Substitutions in an antibody Fv against the MATH domain of ubiquitin C-terminal hydrolase 13

The starting design is an antibody Fv that sits across helices and loops of the MATH domain of Arabidopsis thaliana ubiquitin C-terminal hydrolase 13. All structures and effects here come from computation, not experiment.

Target: SLKFTWTIPMFTRLNTRKHYSDVFVVGGYKWRILIFPKGNNVDHLSMYLDVADAANLPYGWSRYSQFSLAVVNQVNNRYSIRKETQHQFNARESDWGFTSFMPLSELYEPTRGYLVNDTVLIEAEV

Starting design: VH: EVTLKESGPALVKPTQTLTLTCTFSGFSLSEAGYRYGWIRQPPGKALEWLANIIIEIFKSYNPSLKNRLTISKDTSKNQVVLTMTNMDPVDTATYYCARGGVPKQNVWGQGTMVTVSS VL: DIQMTQSPSSLSASVGDRVTITCLASEDVRIFLAWYQQKPGKAPKLLIYAADNLQSGVPSRFSGSGSGTDYTLTISSLQPEDFATYYCQQTESTPRTFGGGTKVEIK

Here is the predicted structure of the unmutated complex.
């Protein structure tokens, strides 16, 4: 497995509904993290693991992965929010994760430690 | 040097609406990563949190007062504004605005005394 | 609402004394607990955030501890400028309730 850390500066100024990390490679496979900074029709951060090259993979491709996603608490790592899941990724379901990962009211509160200097740290472990 | 200054009426009659303005100097509200809030303190009593704003879609209010409070941020005027409807003598207090954020230093205004009487 | 019970309500101490103030939450606030210092006629000043993190510019004689429901502010060696009223505030949930305050007076 590999831990990928995504540093998102100027987080409150993100102006798109979806936001993707840079591509990272684990076990020869290309991945990226997908977030909805203002929620995917919920009052929570929505966050998913995405198969970054899904459009370029052969017809009928399939990929199983057990993974975790986390929002790091930059004041006390004990309070980082980490959730694990698993999924058989394919062309019809090329991302998977948590529509209600954590409340936006916690994420955006700068004194809670998730948003520091307008920066959020997100981790994926695949 | 960041300073915050509360302004508004010193005397309000019962049932009137109070509008308080917090004006920032040495700092721009266009800077991200901060929380702004209002807190009050009745004479001789403990502090009471009223409202917070981070960005327009993330506001929170004291539930006991939520139907009476509105908080907003006017970046162009460098101001945070609190409106409180239907004032009552029990609302007599010193009203403070404050800016918070980790690891940034927490900064409060001097406070402004508001007396509610007929 | 989370109730914050602060004790003692007042205390008398001499310069150089170790002072301990406690704050009890009616529900688990994890670590989202702040301490403020307020001098007469002045706005409160943040001392401690997230239970045990010292705010920038605050002297090291101030420290915080605790988790869950039971929190403590300690002043290791009281100085003349430390005579003030101290408040805890929970920031776990809305409303962000304050304790009733602890007045620290000169003996």
């Amino acid at each position: 497995s590999l831990k990928f850390t995504w540093t998102i500066p100027m987080f409150t100024r993100l102006n798109t509904r979806k936001h993707y990390s840079d591509v990272f490679v684990v076990g020869g496979y290309k991945w990226r993290i997908l977030i909805f900074p203002k929620g995917n029709n919920v009052d929570h951060l929505s966050m998913y693991l995405d198969v970054a090259d899904a459009a370029n993979l052969p017809y009928g491709w399939s990929r199983y992965s057990q993974f975790s996603l986390a929002v790091v608490n930059q004041v006390n790592n004990r309070y980082s929010i980490r959730k694990e899941t698993q999924h058989q990724f394919n062309a019809r379901e090329s991302d998977w994760g948590f529509t209600s990962f954590m409340p936006l009211s916690e994420l955006y509160e700068p004194t809670r430690g998730y948003l520091v200097n307008d920066t959020v740290l997100i981790e994926a472990e695949v | 040097e960041v300073t915050l200054k509360e302004s508004g009426p010193a005397l309000v009659k019962p049932t009137q609406t109070l509008t308080l303005t917090c004006t920032f100097s040495g700092f721009s509200l266009s800077e991200a990563g901060y929380r702004y809030g209002w807190i009050r303190q009745p004479p001789g009593k403990a502090l009471e949190w009223l409202a917070n704003i981070i960005i327009e879609i993330f506001k929170s209010y004291n539930p006991s007062l939520k139907n009476r409070l509105t908080i907003s941020k006017d970046t162009s005027k460098n101001q945070v504004v609190l409106t409180m409807t239907n004032m009552d003598p029990v609302d007599t207090a010193t009203y403070y605005c404050a800016r918070g954020g980790v690891p940034k230093q927490n900064v409060w205004g001097q406070g402004t005394m508001v007396t509610v009487s007929s | 609402d989370i109730q914050m019970t602060q004790s003692p309500s007042s205390l008398s101490a001499s310069v150089g004394d170790r002072v301990t103030i406690t704050c009890l939450a009616s529900e688990d606030v994890r670590i989202f607990l702040a301490w403020y210092q307020q001098k007469p006629g002045k706005a409160p000043k943040l001392l401690i955030y997230a239970a045990d993190n010292l705010q920038s510019g605050v002297p090291s004689r101030f420290s915080g501890s605790g988790s869950g429901t039971d929190y403590t502010l300690t002043i290791s060696s009281l100085q003349p400028e430390d005579f003030a009223t101290y408040y805890c505030q929970q920031t776990e949930s809305t409303p962000r309730t304050f304790g009733g305050g602890t007045k620290v007076e000169i003996k």

Binder residues are marked VH or VL and numbered sequentially along each chain. VH I54, I55 and F58 cover a helical patch around target Y108, while VH R35 and VL R96 form salt bridges with target E109. VL F32, T91 and E92 gather around target R112, and VL I31 and Y49 rest on the target loop carrying V75, N76 and Y79. Each trial is compared with the parent, the best design so far.

Trial 1. How would you characterise the effect of VH R35S + VL F32Y on binding?

Prediction: Favourable; binding improves, and both substitutions are kept. VH S35 gives up the salt bridge to target E109 but stays against P110. VL Y32, in CDR-L1, still lies against target R112 and adds hydrogen bonds to its backbone and to target N73. The new hydroxyl may help, though neither substitution is tested alone.

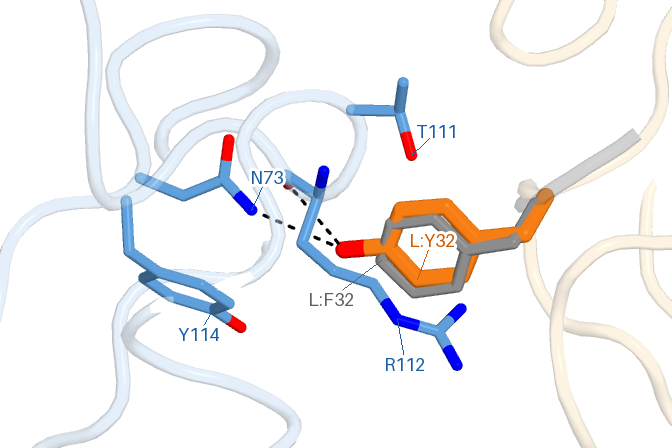
VL F32Y beside target N73 and R112, with the old side chain gray, the new one orange and target residues blue. Each close-up shows one of several predicted models, with close polar atoms joined by dashes; the discussion ignores those that don't recur across predictions.

Trial 2. Can VL Y32F + VL S93W + VL R96I be regarded as beneficial for engaging the target?

Prediction: No, the set is detrimental, and the parent stays. VL F32 loses the tyrosine's hydrogen bonds, and VL I96 loses the salt bridge to target E109. Despite its size, VL W93 only grazes target R112, as serine does. The lost polar contacts may be the cost.

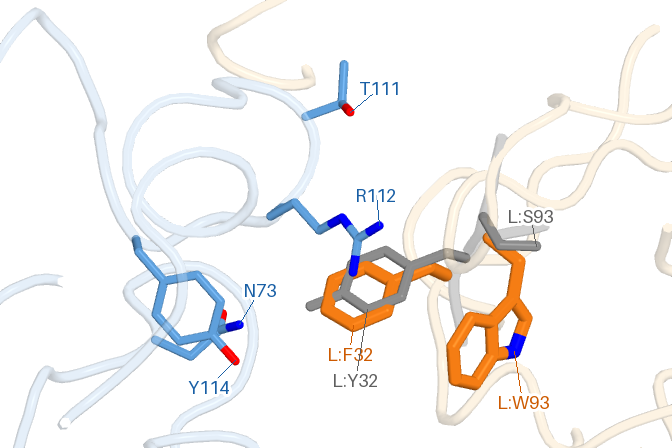
VL Y32F + VL S93W near target N73, T111, R112 and Y114.

Trial 3. Would you estimate that VH I54K + VL R96N improves, impairs or maintains binding?

Prediction: Likely impairs, so neither is kept. VH K54, in CDR-H2, gains a salt bridge to target E109 but loses isoleucine's contact with Y108. VL N96 lets go of target E109, and VH F58 leaves target L104. Moving the salt bridge apparently does not repay the lost hydrophobic packing.

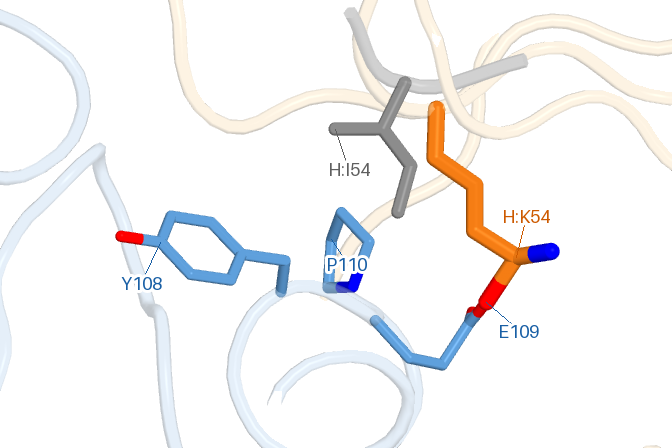
VH I54K beside target Y108, E109 and P110.

Trial 4. What effect does VH S30E + VL I31N + VL Y32W have on binding?

Prediction: Favourable; binding improves, and this becomes the parent. VL W32 trades tyrosine's hydrogen bonds for a larger ring spanning target Y79 and R112. VL N31 leaves target N76 and adds a hydrogen bond to Y79. Nearby, VL A50 meets target Y79 as VL R30 leaves it, and VL D52 forms a salt bridge with target R78. VH E30 keeps serine's main-chain hydrogen bond to target R13, so a better fit around target Y79 seems the likelier explanation.

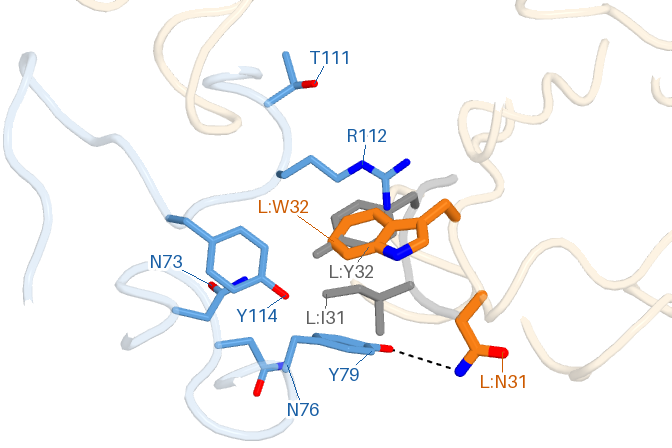
VL Y32W + VL I31N among target N73, N76, Y79 and R112.

Trial 5. Is VH I55L + VL W32Y + VL R96W beneficial for engaging the target?

Prediction: No, it is detrimental and is dropped. VH L55 reaches target T12 and Y108, where the parent's isoleucine has no stable contact. VL W96 replaces the salt bridge to target E109 with packing. VL Y32 regains its hydrogen bonds but loses target Y79, which may outweigh those gains.

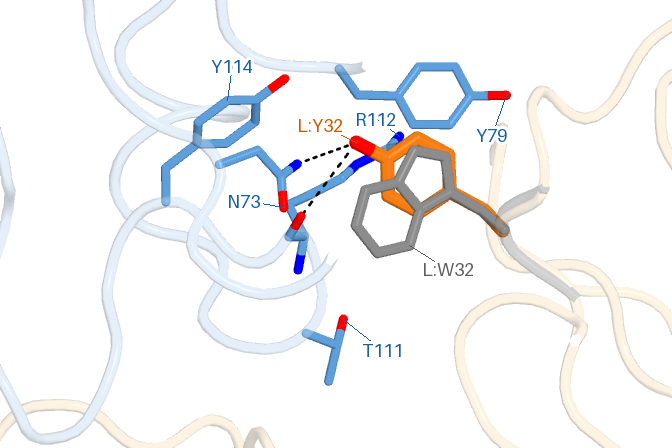
VL W32Y near target N73, Y79 and R112, with the old binder laid onto the new pose.

Trial 6. Is VH V102A + VL A50Y + VL D52Q likely to improve, impair or maintain binding?

Prediction: Likely impairs it greatly, and the parent stands. In the parent, VH V102 touches target V75 and V116, VL A50 meets target Y79, and VL D52 pairs with target R78. The variant cannot be placed reliably on the target, so its contacts are unknown. Lost packing, crowding and a lost charge are all possible causes.

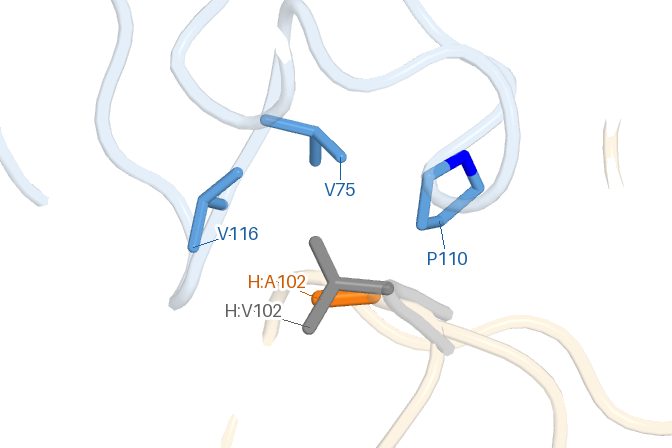
VH V102A with target V75, P110 and V116.

Trial 7. How would you characterise the effect of VL R96N alone?

Prediction: Neutral; binding is essentially unaltered, and the parent keeps arginine. This CDR-L3 position loses its salt bridge to target E109, while VH I54 and I55 settle against target Y108. The bridge therefore looks dispensable, which points to VH I54K as the liability in trial 3, albeit on a different parent.

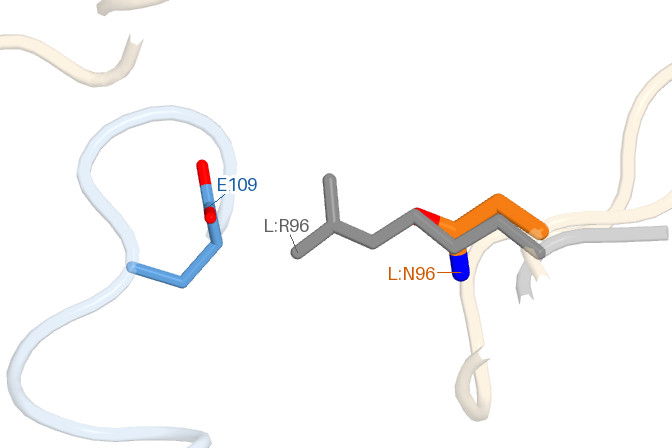
VL R96N beside target E109.

Trial 8. Can VH V102T + VL W32Y be regarded as beneficial?

Prediction: No, the pair is detrimental and is not carried forward. VH T102, in CDR-H3, holds target V116 but loses V75. VL Y32 gains a hydrogen bond to the target R112 backbone but leaves Y79. The contacts of VL A50 with target Y79 and VL D52 with target R78 also vanish, suggesting a loosened hold on that loop.

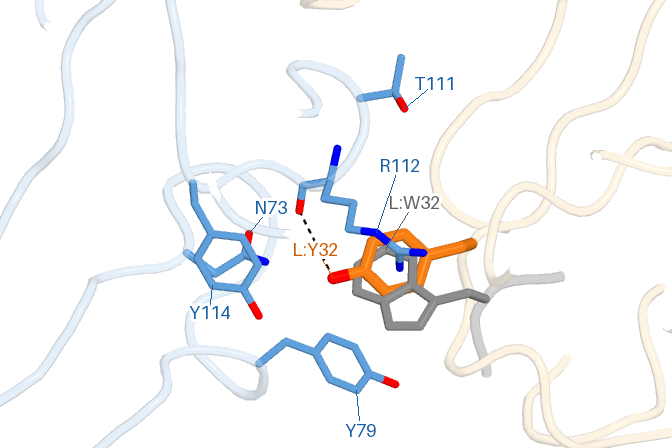
VL W32Y near target N73, Y79 and R112.

Trial 9. Would you expect VH A32G + VH S60Y + VL R96W to improve, impair or maintain binding?

Prediction: Likely improves, and all three join the parent. VH Y60 reaches target S105, where serine makes no lasting contact. VH G32 gives up alanine's packing against target D118 and only skims the surface. VL W96 rests on target E109 in place of the salt bridge. The added aromatic surface may help, but the credit cannot be divided.

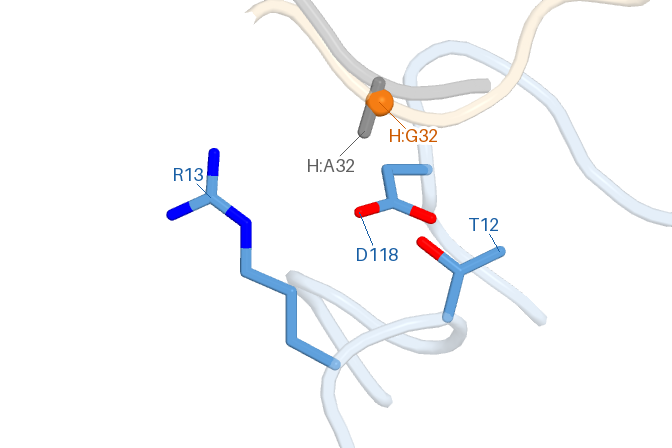
VH A32G near target T12, R13 and D118.

Trial 10. What is the effect of VL D52W on binding?

Prediction: Unfavourable; binding suffers greatly, and aspartate stays. This CDR-L2 position exchanges its salt bridge with target R78 for packing against N76. VH contacts with target R13, V75 and V116 are also lost, although VH I54 gains packing. Both the missing charge and the added bulk plausibly contribute.

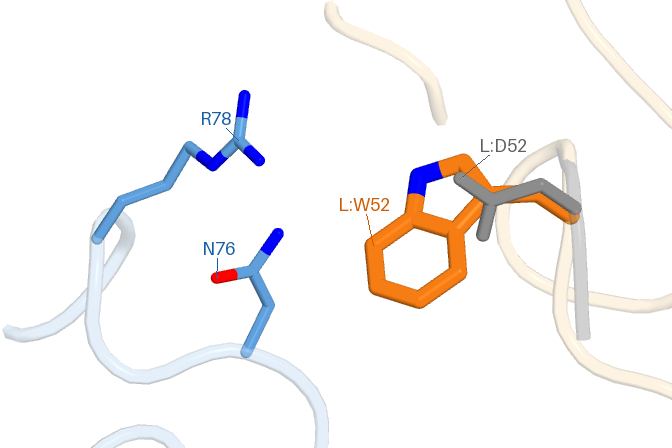
VL D52W near target N76 and R78, with the old binder laid onto the new pose.

Trial 11. Is VH V102T alone beneficial for engaging the target?

Prediction: Yes, slightly, and it is kept. Threonine has valine's branched shape and likewise lies against target V75 and V116, so the contacts do not explain the small gain. The result suggests that VL W32Y accounts for the loss in trial 8, though the parents differ.

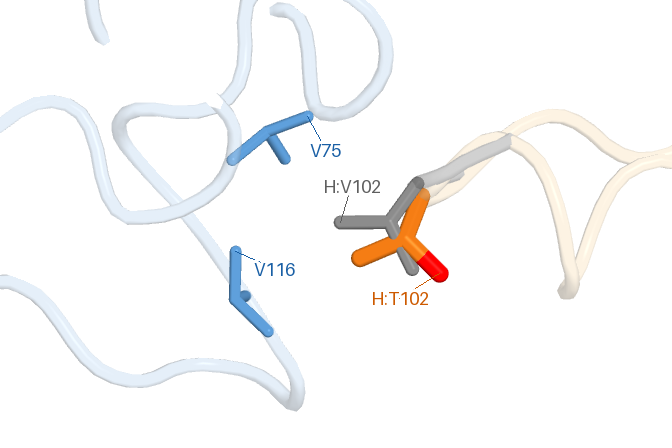
VH V102T beside target V75 and V116.

Trial 12. Would you estimate that VH G33H + VH N52Y + VH G100Y improves, impairs or maintains binding?

Prediction: Likely impairs it severely, and none is kept. All three original residues only brush the target. VH H33 now presses against target T12, P110, L115 and D118 and hydrogen-bonds to the Y108 backbone. VH Y52 hydrogen-bonds to target E109, and VH Y100 meets target T111. However, the hydrogen bonds from VH E30 to target R13 and VH S35 to target E109 disappear. The larger residues may crowd the interface or strain loops that rely on glycine.

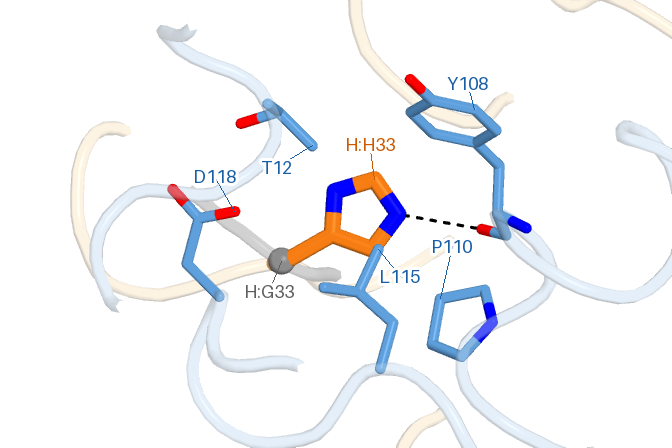
VH G33H among target T12, Y108, P110, L115 and D118.

Trial 13. How would you characterise the effect of VL E92R?

Prediction: Unfavourable; binding suffers greatly, and glutamate stays. The main-chain hydrogen bond from this CDR-L3 position to target R112 survives, but the salt bridge does not. Removing a like-charge approach to target E106 seems poor compensation, probably because a positive side chain now sits by target R112.

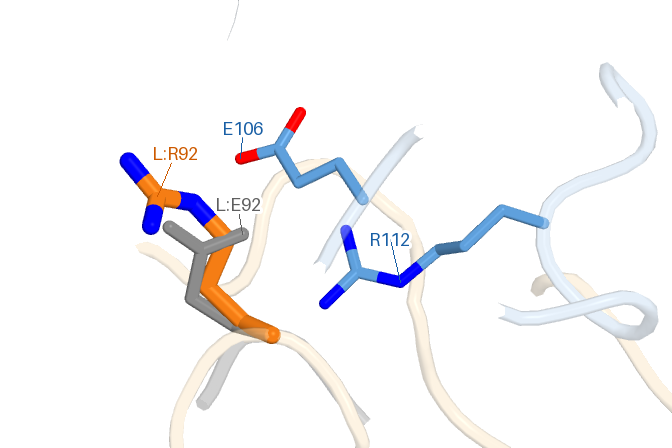
VL E92R near target E106 and R112.

Trial 14. Can VH Y60M be regarded as beneficial?

Prediction: No, it is detrimental, and tyrosine is retained. Methionine loses this CDR-H2 position's contact with target S105 and scarcely reaches E109. A rigid ring probably spans the gap better than a flexible chain, consistent with VH S60Y contributing in trial 9.

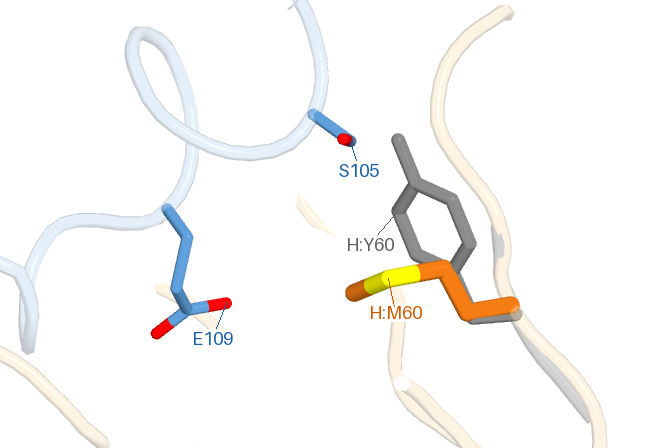
VH Y60M near target S105 and E109.

Trial 15. Is VL Y49E likely to improve, impair or maintain binding?

Prediction: Likely impairs it greatly, and the parent stands. This framework tyrosine covers target V75, whereas glutamate only grazes T111. The hydrogen bond from VH Q105 to target N117 is also lost. A carboxylate is presumably a poor replacement for a ring against a nonpolar valine.

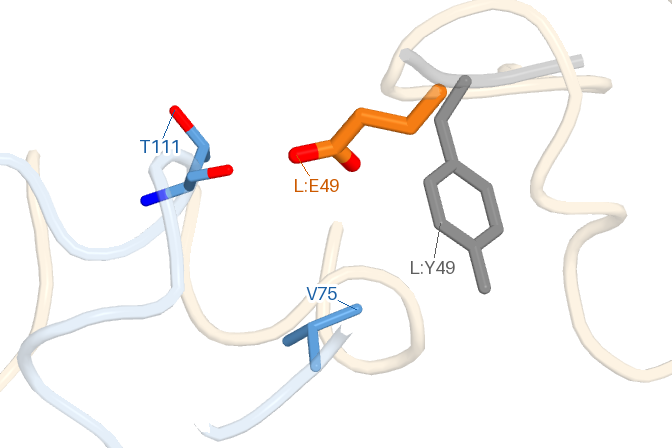
VL Y49E near target V75 and T111.

The best design overall comes from trial 11 and is predicted to bind far better than the start, with a confidently modelled interface. It carries S30E + A32G + R35S + S60Y + V102T in VH and I31N + F32W + R96W in VL.

Final design: VH: EVTLKESGPALVKPTQTLTLTCTFSGFSLEEGGYSYGWIRQPPGKALEWLANIIIEIFKYYNPSLKNRLTISKDTSKNQVVLTMTNMDPVDTATYYCARGGTPKQNVWGQGTMVTVSS VL: DIQMTQSPSSLSASVGDRVTITCLASEDVRNWLAWYQQKPGKAPKLLIYAADNLQSGVPSRFSGSGSGTDYTLTISSLQPEDFATYYCQQTESTPWTFGGGTKVEIK

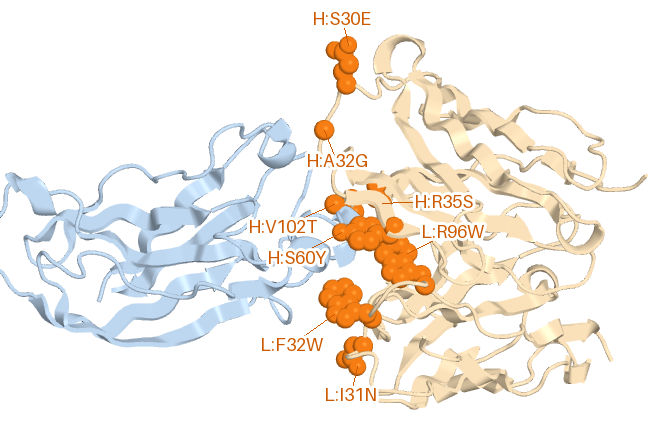
The final complex, with the target pale blue, the binder pale orange and side chains that differ from the start as orange spheres.

Against this target, the predictions favour acidic partners for two arginines: VL D52 for target R78 and VL E92 for target R112. They favour aromatic rings at VL Y49 against target V75, at VH Y60 against target S105 and, on less direct evidence, at VL W32 across target Y79 and R112. A small branched residue at VH 102 suits target V75 and V116, with threonine slightly ahead of valine. Target E109 appears to need no salt bridge, accepting a hydrogen bond from VH S35 and packing from VL W96.

The predictions argue against replacing those two acids, putting a negative charge at VL 49, or enlarging VH 33, 52 and 100 together, even when the larger side chains make new contacts.